Scientist: Which surface of the target does this minibinder cover? The target is large ribosomal subunit protein bL9 from Geobacillus stearothermophilus.

Target sequence: MKVIFLKDVKGKGKKGEIKNVADGYANNFLFKQGLAIEATPANLKALEAQKQKEQRQAAEELANAKKLKEQLEKLTVTIPAKAGEGGRLFGSITSKQIAESLQAQHGLKLDKRKIELADAIRALGYTNVPVKLHPEVTATLKVHVTEQK

Starting binder, 72 residues: GNYLDPNLTPEERFRLLSERFDRAVENGDYETAFQAFLYIAQMYLAGQISERQFDKVLDKFQAFAKAWEASQ

Modelled complex:
């Protein structure tokens, strides 16, 4: 009979797999152990509908991340800072300051933990800062540290 | 209440099915416990309950089925 596996069964099937198995194996083991359910038309339809919903939601999340990447990559976040000799900052620019400035200047709320700043910025000028928006989407945010007089 | 009522939310339906399942296990009623488990598995397959919710019921069912088989 055809079954849908609800859990991985070593050497027999994986969770979500639709497979023909021996009737005795299904009735006396899989169903009694709750490891599979019969692949009726109703159960197959429910499985397909759920798979399509999950695929649509994943595609929407990816598309939204790509749209935000396009927005961010058109922007420059400008942060005035006091600097000494050779353009070295007295302090440093952190991911928190970048996130706060992004919201203040461009109205975009971004979790500072998504800003992948390996080292705090310690010099005047431009820095390209990676922002991880989604497992498959990373944006480059331009940060311009200007001299505060 | 009636867990077959089409107007129930998934949460309400799962609560009623879980209550029926737990009572059947407490009473040693394998047939009723198995039928309630099948409805819960259908809800899981349809994405109406989480894997965590399903796994809790599955663990109870497997333990019950083992104890019931040993008593036959």

Colleague: It covers a hydrophobic patch formed by target Ile4, Leu6 and Ile37, the stretch from Phe31 to Leu35, and two loop lysines, Lys7 and Lys15. The binder faces these with its second and third helices. All structures and binding effects here are computed predictions, presumably reasonable but unmeasured.

Scientist: What happens when trial 1 changes binder Tyr30 to Phe, Phe37 to Tyr and Leu38 to Gln?

Colleague: Predicted binding is stronger, making this the running best. All three sit in helix 2. Tyr37 keeps the ring against target Gly34 and adds a hydrogen bond to its backbone. Phe30 loses a faint contact with target Lys32, while Gln38, like the leucine, grazes target Ile37. The new bond may help, but its effect isn't isolated.

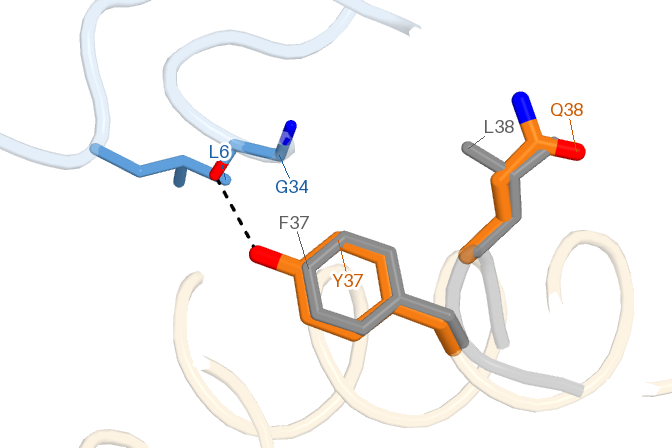
Phe37 to Tyr and Leu38 to Gln with target Leu6 and Gly34, showing old side chains in gray, new in orange and target residues in blue. In every panel, a dashed line is a polar contact in that particular model; the text follows the consensus of the predictions, so the two can differ.

Scientist: And trial 2, Gln38 to Phe with Gly47 to Asn?

Colleague: It ranks lower. Phe38 reaches target Leu47 and Gln50, while loop residue Asn47 loses glycine's slight touch on that glutamine. The binder also sits differently, so accommodating the ring may disturb the overall fit.

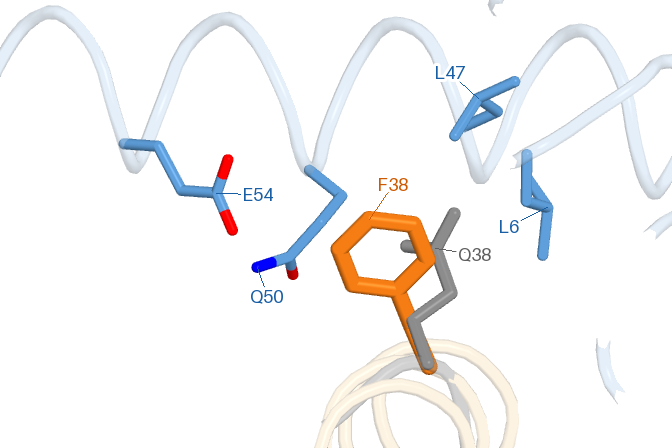
Gln38 to Phe with target Leu47 and Gln50, the old binder overlaid on the new pose.

Scientist: Trial 3 changes Ala46 to Gly and Glu51 to Lys. What follows?

Colleague: Predicted binding is essentially unchanged, so the running best stays. Binder position 46 still skims target Ala46 and Gln50. In helix 3, Lys51 gives up salt bridges to target Lys7 and Lys15 and puts positive charge near the former. New contacts elsewhere may compensate, or those bridges may contribute little.

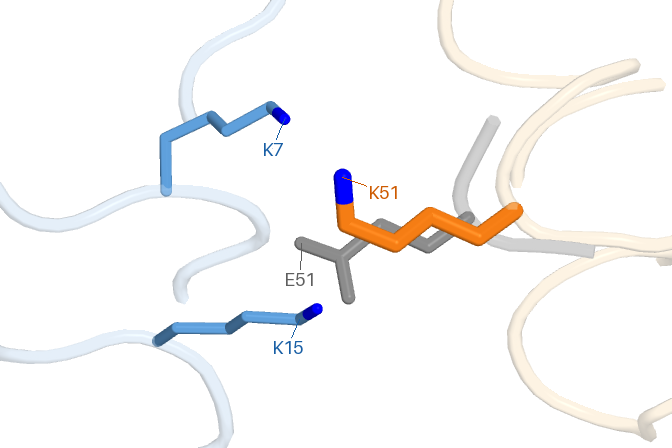
Glu51 to Lys with target Lys7 and Lys15.

Scientist: How about trial 4, Gln38 to Leu and Ser50 to Thr?

Colleague: This pair is expected to reduce affinity. Position 38 still only grazes target Ile37, and loop position 50 has no lasting contact either way. Binder Phe34 loses its packing against target Phe31 amid other shifts, but the contacts offer no clear explanation.

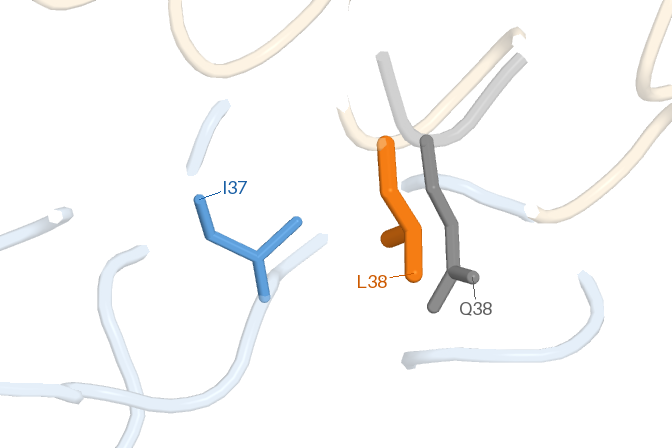
Gln38 to Leu with target Ile37.

Scientist: Trial 5 takes Phe34 to Ile and Leu45 to Thr. How does it fare?

Colleague: It ranks far lower, and the binder cannot be placed reliably. In the running best, Phe34 rests against target Phe31, and Leu45 against target Ile4, Asn43 and Leu47. A shorter, polar threonine probably suits that largely hydrophobic site poorly, though either replacement could be responsible.

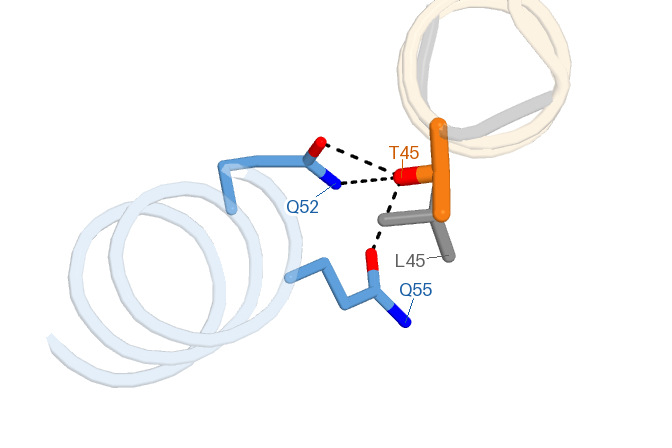
Leu45 to Thr with target Gln52 and Gln55, the old binder overlaid on the new pose.

Scientist: What about Tyr37 to Phe and Gln38 to Leu in trial 6?

Colleague: Predicted binding is much weaker, with no dependable arrangement of the complex. Phenylalanine lacks the hydroxyl that bonds to target Gly34, and leucine removes a polar group near target Ile37. Together, Tyr37 and Gln38 appear important in this version of the binder.

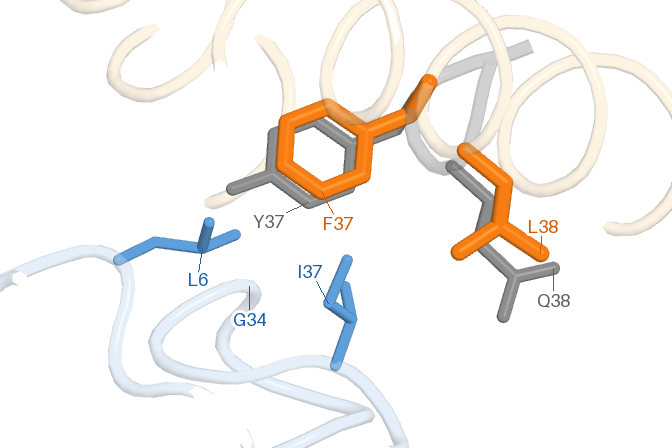
Tyr37 to Phe and Gln38 to Leu with target Leu6, Gly34 and Ile37.

Scientist: And trial 7, Leu45 to Ala with Glu69 to Asp?

Colleague: Affinity is expected to fall sharply, and the placement is again uncertain. Glu69 only brushes target Lys32, whereas Leu45 is well packed. Both trials that shorten Leu45 fare badly, suggesting its hydrophobic bulk matters, although neither changes it alone.

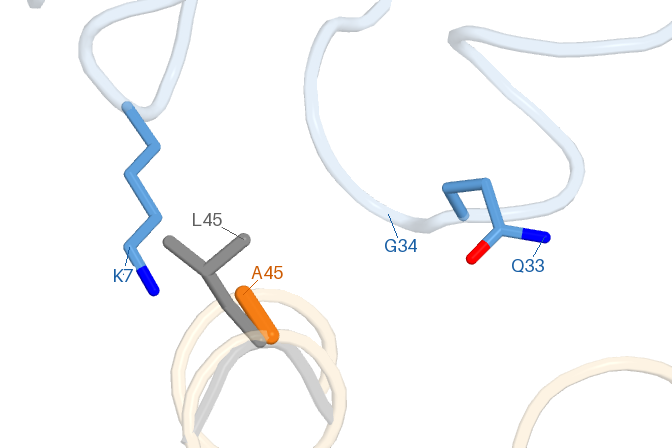
Leu45 to Ala with target Lys7, Gln33 and Gly34, the old binder overlaid on the new pose.

Scientist: Trial 8 combines Phe34 to Gln, Ala46 to Gly and Ser50 to Thr. Where does it land?

Colleague: It ranks higher and becomes the running best. Gln34 trades packing against target Phe31 for light contact with Phe31 and Lys32, while contacts at binder positions 46 and 50 are unchanged. Elsewhere, binder Phe30 meets target Lys32, Ala41 meets target Leu6, and Gln42 hydrogen-bonds to target Asn43. Helix 2 may settle better, but no single replacement earns the credit.

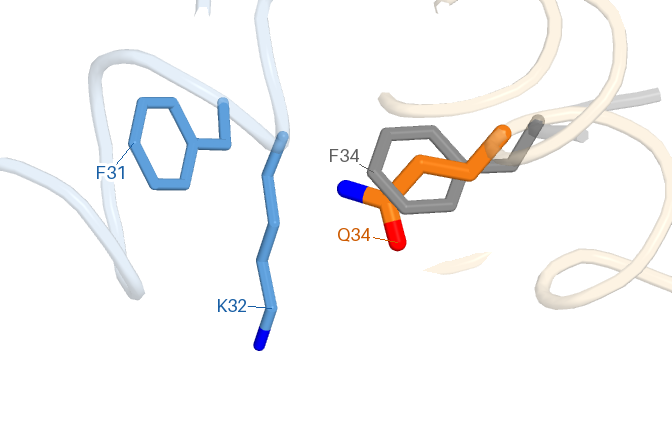
Phe34 to Gln with target Phe31 and Lys32.

Scientist: What of trial 9, Phe30 to Gly, Gln34 to Ile and Gln42 to Leu?

Colleague: It ranks about level and isn't kept. Positions 30 and 34 disengage, while Leu42 swaps the hydrogen bond for packing against target Ile37 and Asn43. That packing may offset the losses.

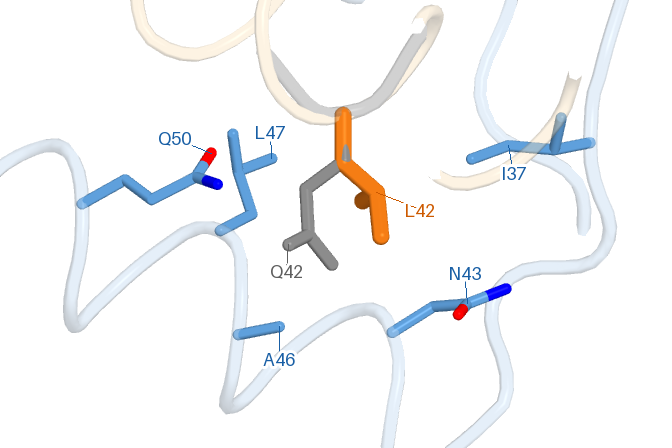
Gln42 to Leu with target Ile37 and Asn43, the old binder overlaid on the new pose.

Scientist: And Phe30 to Trp, Tyr37 to Phe and Gln38 to Leu in trial 10?

Colleague: Predicted binding hardly moves, so the running best stands. Trp30 still lies against target Lys32, Phe37 keeps packing but loses the bond to target Gly34, and position 38 loosens from target Ile37. The pair that is so costly in trial 6 is tolerated here, so its effect seems to depend on the surrounding sequence.

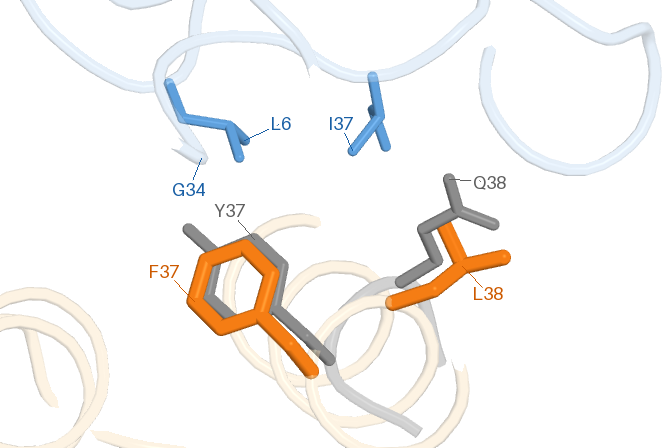
Tyr37 to Phe and Gln38 to Leu with target Leu6, Gly34 and Ile37.

Scientist: Trial 11 makes Phe30 to Asp, Gln42 to His and Gly46 to His. What is the outcome?

Colleague: These are expected to reduce affinity greatly. Asp30 loses target Lys32, His42 retains the bond to target Asn43, and His46 presses against target Ala46. Binder Ala41 and Leu45 lose target Leu6 and Ile4, respectively. Since trial 9 tolerates losing the position 30 contact, crowding by His46 is a plausible cause, though aspartate's charge could also matter.

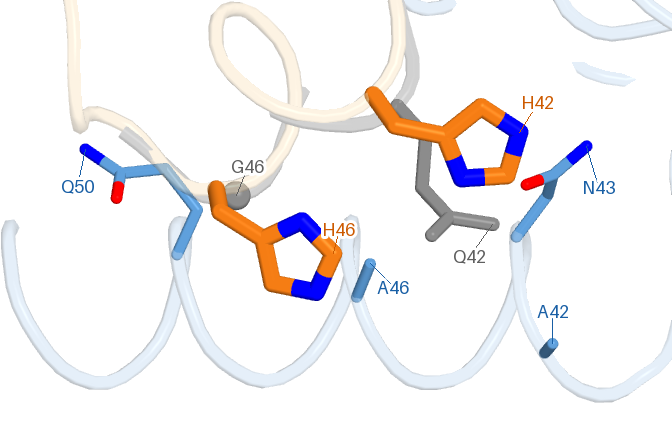
Gln42 to His and Gly46 to His with target Ala42, Asn43, Ala46 and Gln50.

Scientist: How does trial 12 do, with Tyr37 to Leu, Gln42 to Ser and Phe54 to Trp?

Colleague: It ranks much lower. Leu37 loses both packing and bonding at target Gly34, merely brushing target Phe31. Ser42 and Trp54 keep their partners, target Asn43 and Leu6, but binder Glu51 loses its salt bridges. Glycine leaves backbone exposed for a flat ring to cover, so removing that ring may hurt, as may tryptophan's bulk.

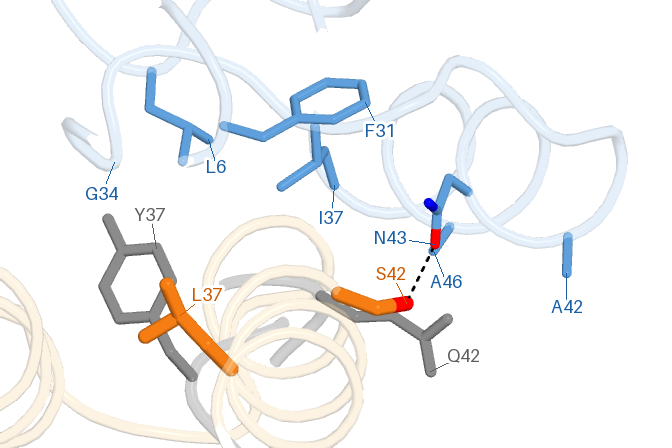
Gln42 to Ser and Tyr37 to Leu with target Phe31, Gly34 and Asn43.

Scientist: And trial 13, Glu31 to Asp, Gln35 to Glu and Gln62 to His?

Colleague: Expected affinity is similar, and none is carried forward. Binder positions 31 and 35 have no consistent partner before or after. His62 preserves the bond to target Gln33's backbone and adds packing there, without evident net benefit.

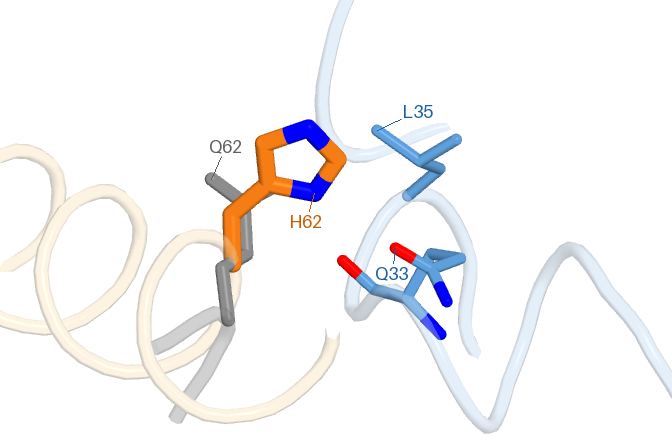
Gln62 to His with target Gln33 and Leu35.

Scientist: What happens in trial 14, Leu58 to Phe and Ala65 to Ser?

Colleague: Predicted binding is slightly stronger, giving a new running best. In helix 3, Phe58 keeps leucine's contacts with target Lys7 and Gly34 and also reaches Leu35. Ser65's hydroxyl turns a light touch into a hydrogen bond to target Lys32's backbone. Binder Glu51 loses its bridge to target Lys7, and Gln62 its bond to target Gln33, perhaps limiting the gain.

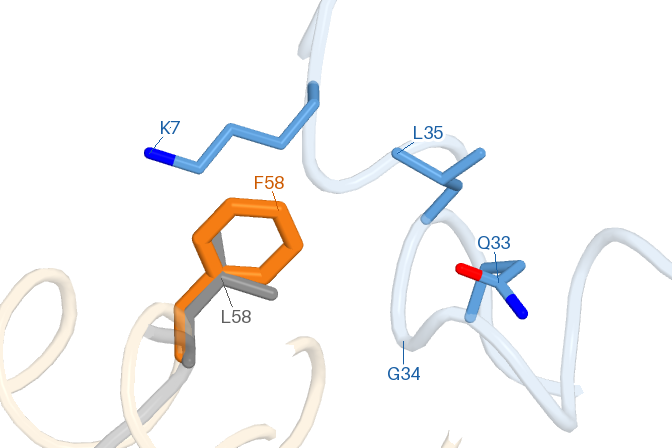
Leu58 to Phe with target Lys7, Gln33, Gly34 and Leu35.

Scientist: How about trial 15, Gly46 to Ala, Glu51 to Asp and Ser65 to Ala?

Colleague: It ranks about the same, leaving the running best in place. Position 46 still skims the target, the shorter Asp51 loses the bridge to target Lys15, and Ala65 loses the backbone bond. Neither interaction seems essential, which hints that Phe58 matters more in trial 14.

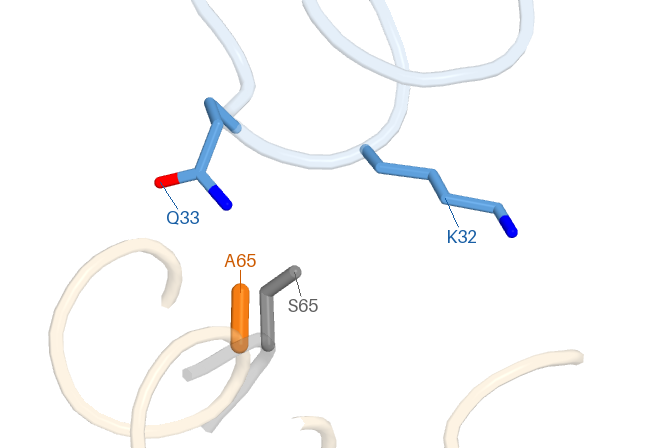
Ser65 to Ala with target Lys32 and Gln33.

Scientist: Which design is best overall?

Colleague: The one from trial 14, which also carries the replacements from trials 1 and 8. It ranks far higher than the start, with moderate confidence in its predicted interface.

Final sequence: GNYLDPNLTPEERFRLLSERFDRAVENGDFETAQQAYQYIAQMYLGGQITERQFDKVFDKFQAFSKAWEASQ

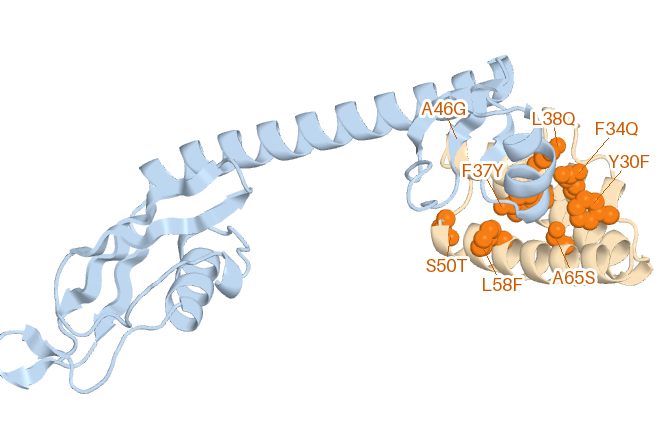
The final complex, with the target pale blue, the binder pale orange and side chains that differ from the start as orange spheres.

Scientist: So what does this target want from a binder?

Colleague: The predictions favor hydrophobic cover for target Ile4, Leu6 and Ile37, supplied by binder Leu45, Ala41 and Phe54. They also favor aromatic rings around target Gly34, from binder Tyr37, Phe58 and Phe61, with Gln38 beside the tyrosine. Binder Gln42 and Ser65 add hydrogen bonds and Glu51 a salt bridge, though these look replaceable. Binder Asp55 pairs with target Lys7 but, like Ala41 and Phe61, is never varied.

The cautions come from combined replacements: avoid shortening binder Leu45, removing the ring at 37, or putting bulky rings at 38 or 46.